Scientist: The target is the DNA repair protein RadC from Sphingomonas: MPDWPRDAATSLPPPFHSLGRLPREVAVTLYLNKDGVRVGSRHFMSDRRESVDVSVRLLVSDVLALNAAGVLLAHNHPRGDHRPSGEDLRFTRRLFATLETIGVRLLDHYVVAPGGWTSFREEGLL

The starting nanobody, numbered sequentially along its chain, is: ELQLVESGGGLVQAGGSLTVSCAASGRGFYVSRMGWSRQAPGKERELVAVIGLFGDTNYADTVKGRFTISRDNAKNTLYLQMNSLKPEDTAMYYCAAKAYGDTGTLYWGQGTQVTVSG

Backbone model:
């Protein structure tokens, strides 16, 4: 069976479209219930190191408060390409493990840049 | 393990309308994208329409304005409303779906025949 055309099958979720134009690093989480309906979202705008640690704590708090079953994550590289960095890989693995502990699935992580985006799931990184 | 079952195909006169549907089971709550492809006799299978989890749609140029794709996430059911049908729309219509976390596996239904006469 042929695969779907790339543009039709692998679109960046619409809530993440504006990330590629932001002048500083921002991360966004979308929270989904078990039926895949969005029940909330959060923007994180701190320094990368501080944002990572605070983001996990706040993200888990959000998940519990919203009774979320799944999380979509994106962040941007304002001046870089959309390849995940080594730090992105390590953070994503840690977040995945943390969410699995509480029965919540990290559905994907997108890295967004002015010239495009990368999906962790499509690259086999998640 | 994800199963897709199409229904609603049939014979319709040119200019008419028809809705086909596809029920997904197995992995329903995390089906990321669903869509319709079609294959006419002697032709390659072509994408017709795709809809994402957030309702974002994409259509082939040949059906834009005439076909509307929609999905009910709670029922994990996909619909294709086909209006202003033409004989060229005659084809086997296949439902397809992609689950989150599944990197490149496309699940396919068995298809439902749509025949447009006149």
């Amino acid at each position: 069976m042929p695969d779907w055309p790339r543009d039709a099958a692998t679109s960046l979720p619409p809530p993440f479209h504006s990330l590629g134009r932001l002048p500083r690093e921002v991360a966004v989480t979308l929270y989904l219930n078990k039926d895949g309906v969005r029940v909330g979202s959060r923007h994180f705008m701190s320094d990368r190191r501080e944002s990572v640690d605070v983001s996990v704590r706040l993200l888990v708090s959000d998940v519990l408060a919203l009774n979320a079953a799944g999380v979509l994550l994106a962040h941007n590289h304002p001046r870089g390409d959309h390849r995940p960095s080594g730090e992105d890989l390590r953070f994503t693995r840690r977040l995945f493990a943390t969410l699995e502990t509480i029965g919540v699935r990290l559905l994907d992580h997108y890295v967004v840049a002015p010239g495009g985006w990368t999906s962790f799931r499509e690259e086999g990184l998640l | 393990e994800l199963q897709l079952v199409e229904s609603g195909g049939g014979l319709v006169q040119a200019g008419g309308s028809l809705t086909v549907s596809c029920a997904a089971s197995g992995r329903g709550f995390y089906v990321s994208r669903m869509g319709w492809s079609r294959q006419a006799p002697g032709k390659e299978r072509e994408l017709v329409a795709v809809i994402g989890l957030f309702g974002d749609t994409n259509y082939a140029d040949t059906v834009k304005g005439r076909f509307t794709i929609s999905r009910d996430n709670a029922k994990n059911t996909l619909y294709l409303q086909m209006n202003s049908l033409k004989p060229e729309d005659t084809a086997m219509y296949y439902c397809a779906a992609k689950a989150y976390g599944d990197t490149g596996t496309l699940y396919w239904g068995q298809g439902t025949q749509v025949t447009v006469s006149g």

Colleague: All the structures and binding effects we discuss are computed predictions, not measurements.

Scientist: What does G35A in the binder's CDR1 do?

Colleague: It is predicted to impair binding. G35 only grazes target W4, and with alanine the nanobody cannot be placed reliably on the target. There may be too little room for a methyl group, though that is an inference. Glycine stays.

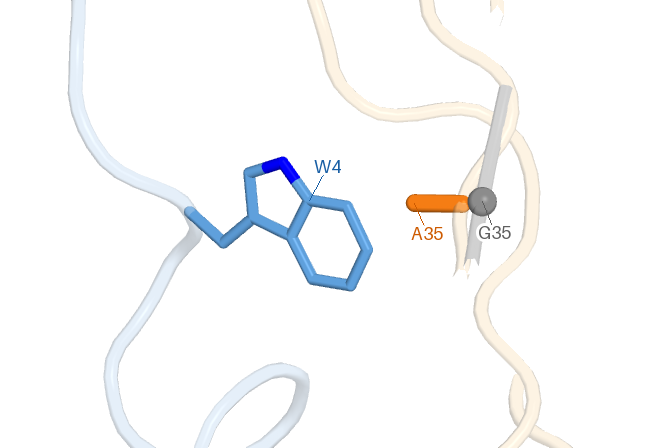
G35A is laid onto the earlier pose beside target W4, with the old side chain gray, the new one orange and the target blue. The close-ups each come from a single predicted structure, whose polar contacts are dashed; a bond that most other predictions lack is treated as absent in the text.

Scientist: How about F29N in CDR1 together with Y100V in CDR3?

Colleague: That variant ranks worse and is dropped. Binder F29 has no consistent partner, whereas Y100 rests against target L72 and L107 and forms a backbone hydrogen bond to R105. The variant's binding mode is uncertain. Losing the tyrosine ring is a plausible cause, but the two edits cannot be separated.

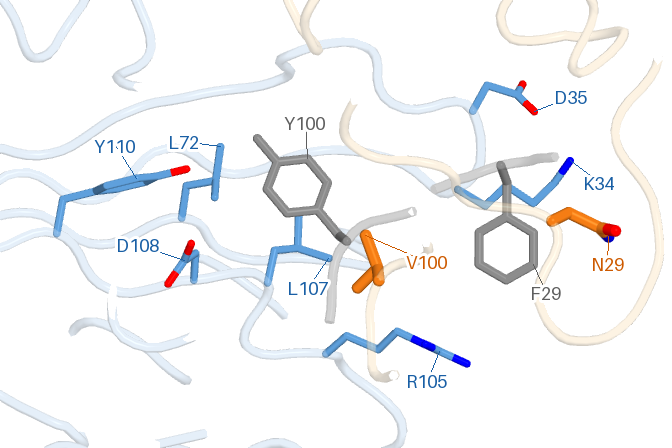
Y100V and F29N are shown with target K34, D35, L72, R105 and L107.

Scientist: And Y100A alone?

Colleague: Predicted affinity is lower, and no dependable pose emerges. Alanine retains the backbone that could bond to target R105, so the loss probably lies in the ring, which covers the hydrophobic side chains of target L72 and L107.

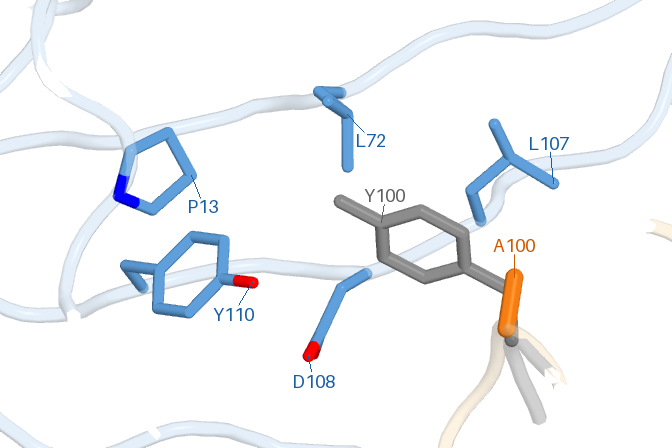
Y100A is laid onto the earlier pose near target P13, L72, L107 and Y110.

Scientist: What about a long side chain there, Y100R?

Colleague: It ranks far worse than the start, again without a reliable pose. Arginine has reach, but it would bring a positive charge to the target's leucines and close to its R105, which likely suits neither. Y100 stays.

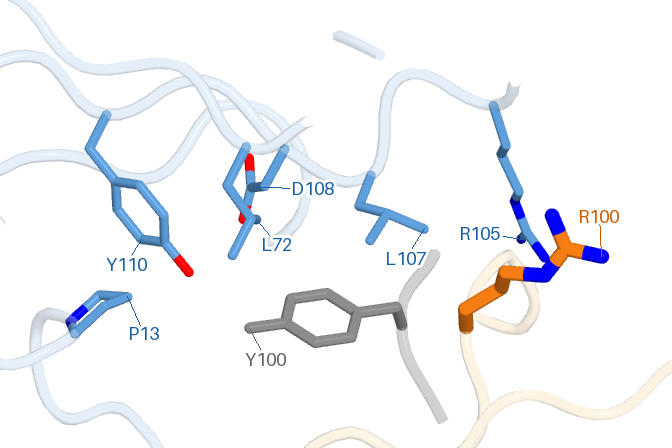
Y100R is laid onto the earlier pose near target L72, R105, L107 and D108.

Scientist: What happens with Y30F in CDR1?

Colleague: It is expected to enhance affinity greatly, and this variant becomes the current lead. Tyrosine lies against target A69, G70 and L107 and hydrogen-bonds to the backbone of the first two. Phenylalanine gives up those bonds, keeps the packing and also reaches target G36 and R105, while binder G28 gains a backbone hydrogen bond to R105. Without the hydroxyl, the ring may settle more snugly. A buried hydrogen bond does not always repay the cost of taking a polar group out of water.

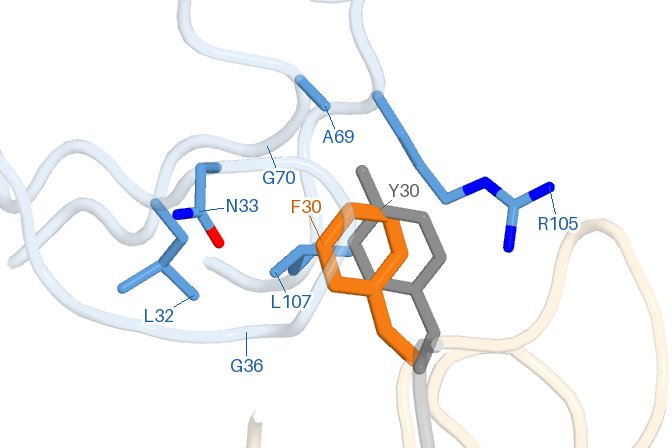
Y30F is shown with target G36, A69, G70, R105 and L107.

Scientist: Suppose F30Q is combined with L53Y in CDR2.

Colleague: Predicted affinity is much lower, so neither is kept. In the current lead, F30 fills the site around target A69, G70 and L107, and L53 touches target G36. The variant has no trustworthy pose. A flexible, polar glutamine may be a poor substitute for the ring, but the bulkier residue at 53 could also contribute.

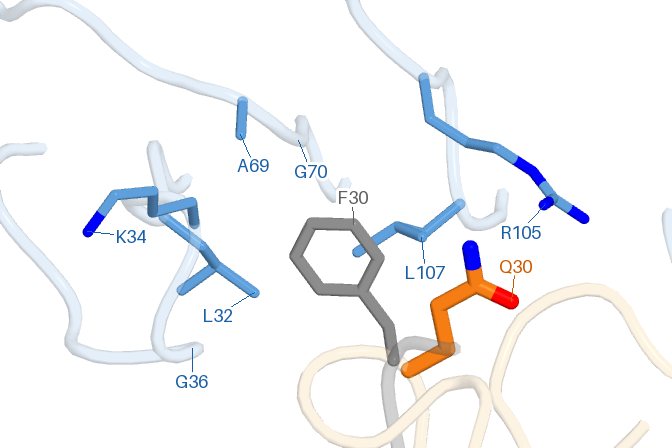
F30Q is shown with target L32, G36, A69, G70, R105 and L107.

Scientist: How does L106I in CDR3 fare?

Colleague: It ranks worse, and leucine stays. Binder L106 contacts target D3 and W4, while isoleucine keeps only W4, and framework L47 loses its own contact with W4. Moving the branch closer to the backbone seems to disturb the fit around that tryptophan.

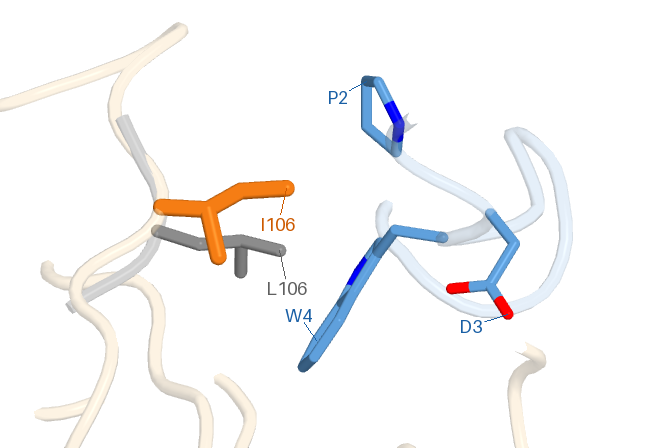
L106I is shown with target P2, D3 and W4.

Scientist: What does F54Y in CDR2 do?

Colleague: It is predicted to impair binding severely. F54 sits in a nonpolar patch made of target P13, P14, P15, L30 and L72, and with tyrosine the arrangement of the complex becomes uncertain. The added hydroxyl probably finds neither room nor a polar partner there. Phenylalanine is retained.

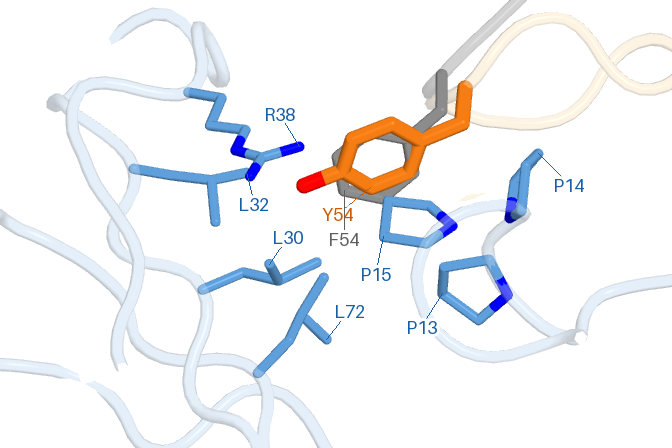
F54Y is shown with target P13, P14, P15, L30 and L72.

Scientist: And A96M, at the base of CDR3?

Colleague: That is expected to reduce affinity, so alanine remains. Both side chains touch target W4, but other contacts shift. Binder R33 trades a hydrogen bond to the backbone of target A8 for bonds to the P5 backbone and T10. Binder L53 loses target G36, and F54 loses target P15. The larger methionine may nudge the target out of position.

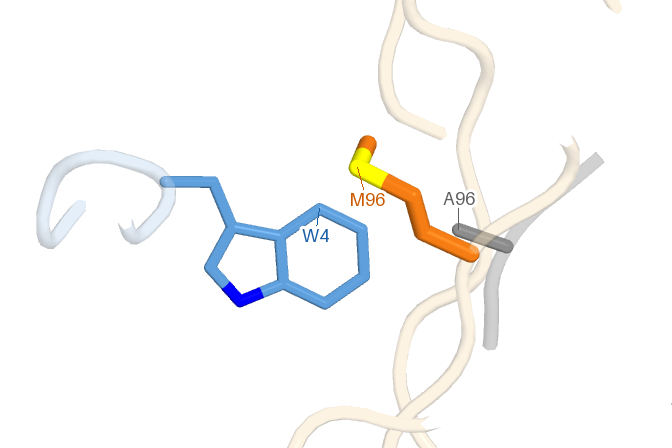
A96M is shown with target W4.

Scientist: What about G101E in the same loop?

Colleague: Predicted affinity is higher, making this the current lead. Glycine only brushes target R121, whereas glutamate forms a salt bridge with target R105. A negative charge appears well matched to a surface bearing these two arginines.

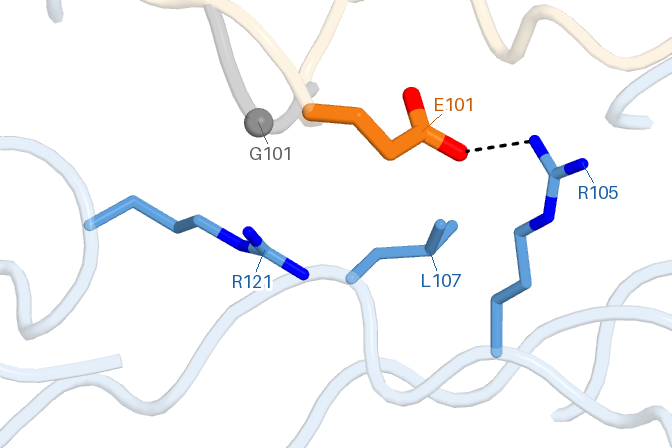
G101E is shown with target R105, L107 and R121.

Scientist: How do L53H in CDR2 and T103P in CDR3 do together?

Colleague: They are predicted to improve binding, and both carry forward. Histidine keeps leucine's contact with target G36, adds a hydrogen bond to its backbone and reaches target L32. Proline lies against target R121 and E122, as threonine does. Elsewhere, binder F30 gains target L32, and binder R33 moves from target A8, A9 and S11 to W4 and the P5 backbone. A ring that both packs and hydrogen-bonds is an appealing explanation, but the gain belongs to the pair.

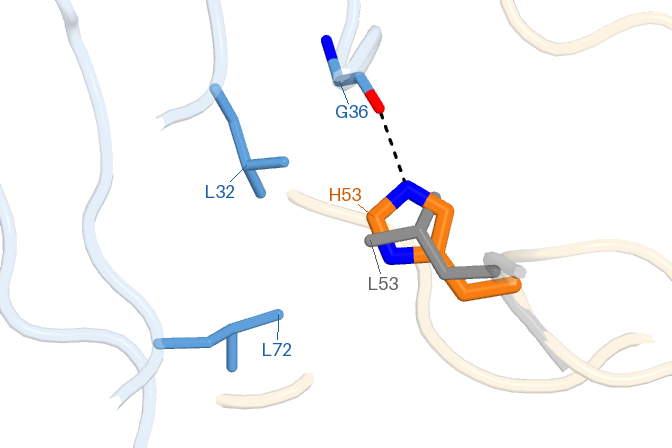
L53H is shown with target L32, G36 and L72.

Scientist: Then what does P103A do?

Colleague: Predicted affinity is essentially unchanged, and the current lead keeps proline. Alanine meets the same target residues, R121 and E122, so the proline ring itself seems dispensable. That fits a role for H53 in the previous gain, without excluding a benefit from removing threonine.

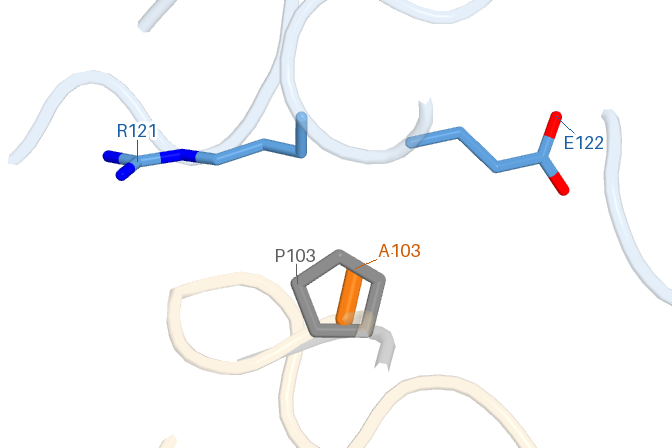
P103A is shown with target R121 and E122.

Scientist: What about V50E in CDR2 with E101Y?

Colleague: The variant ranks far worse and is set aside. Binder E101 by now forms salt bridges with both target R105 and R121. Tyrosine loses them, although it lies against both arginines and L107 and hydrogen-bonds to target E100. At binder position 50, valine touches target W4 and T10, while glutamate puts a charge against W4 and P5. Binder R33 also loses its bonds to target D7 and T10, and binder R45 leaves target M1. Either edit could be responsible.

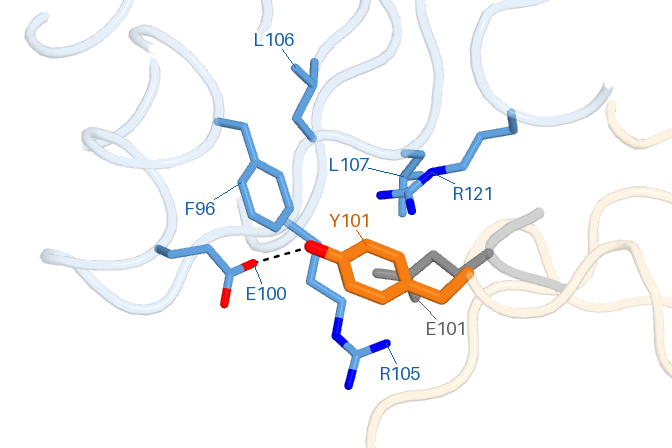
E101Y is shown with target E100, R105, L107 and R121.

Scientist: Does F29D in CDR1 make a difference?

Colleague: It ranks about the same, so F29 stays. Either residue makes only glancing contact with target R105, and aspartate forms no salt bridge to it. Framework R45 loses target M1 at no evident cost. Simply placing an acid near an arginine is apparently not enough.

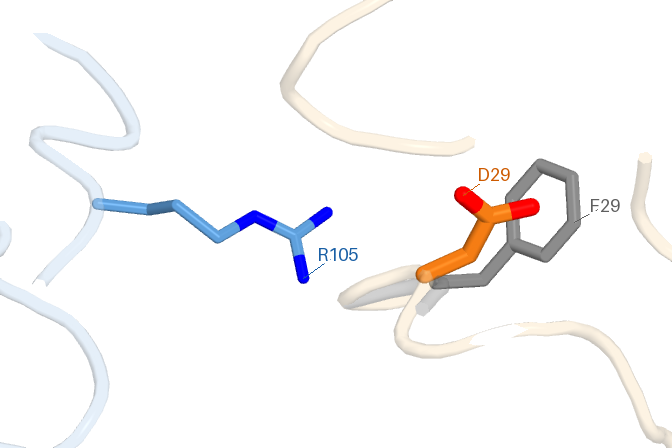
F29D is shown with target R105.

Scientist: And F54V in CDR2?

Colleague: It is expected to reduce affinity sharply, and is not kept. Valine still touches target P13 and P14 but no longer reaches L30, L32 or L72. Binder D56 picks up target P14, while binder R33 loses its salt bridge to target D7. Taken with F54Y, this suggests that the patch needs a side chain both large and nonpolar.

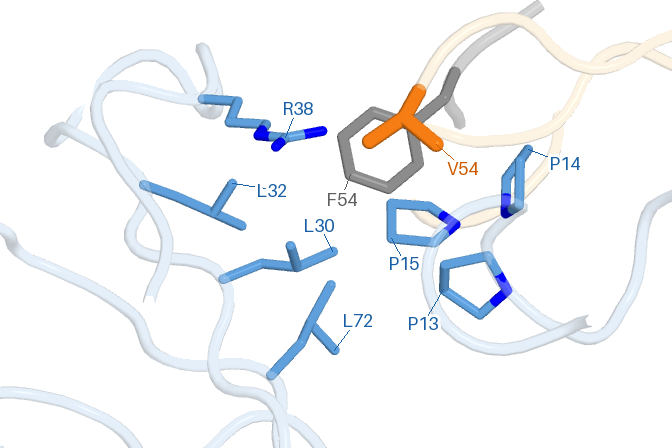
F54V is shown with target P13, P14, L30, L32 and L72.

Scientist: What happens when E101Y is paired with P103G?

Colleague: Predicted affinity is much lower. Tyrosine rests against target R105, but the salt bridges to R105 and R121 are gone. Glycine loses target E122 and scarcely reaches R121. Binder H53 also loses target L32, though R33 gains a hydrogen bond to target S11. Lost charge pairing and a looser loop may both matter. Neither variant carrying E101Y isolates its effect.

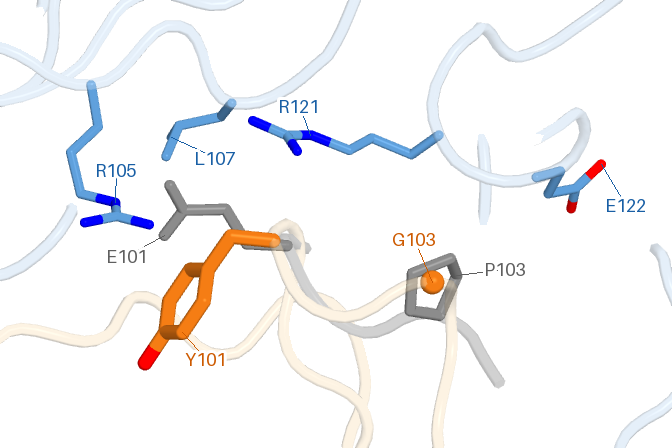
E101Y and P103G are shown with target R105, L107, R121 and E122.

Scientist: Which design comes out best overall?

Colleague: The one carrying Y30F, L53H, G101E and T103P. It ranks far better than the start, and its interface is predicted with confidence. Its sequence is: ELQLVESGGGLVQAGGSLTVSCAASGRGFFVSRMGWSRQAPGKERELVAVIGHFGDTNYADTVKGRFTISRDNAKNTLYLQMNSLKPEDTAMYYCAAKAYEDPGTLYWGQGTQVTVSG

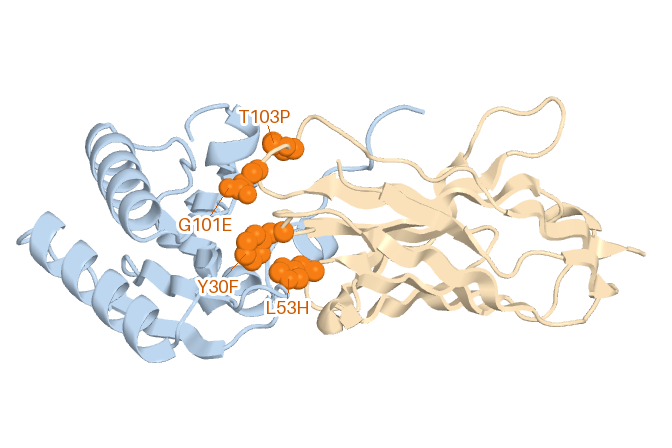
The final complex is shown with the target pale blue, the binder pale orange and the side chains that differ from the start as orange spheres.

Scientist: So what does this target want from a binder?

Colleague: The predictions favor aromatic rings on its hydrophobic surface. Binder F30 lies against target A69, G70 and L107, binder F54 against P13, P14, L30, L32 and L72, and binder Y100 against L72 and L107. Phenylalanine is strongly preferred to tyrosine at both 30 and 54.

They also favor glutamate at binder position 101, paired with target R105 and R121. Histidine at 53, bonded to the backbone of target G36, is favored in combination with proline at 103, where alanine does about as well. Position 29 accepts phenylalanine or aspartate.

Target W4 is surrounded by binder R33, L47, V50, A96, K98 and L106, and that fit seems easily disturbed. The predictions favor keeping binder G35 and A96 small and leucine at 106. They argue against shrinking the rings at 54 or 100, adding a positive charge at 100 and, less certainly, putting an acid at 50 or giving up the one at 101.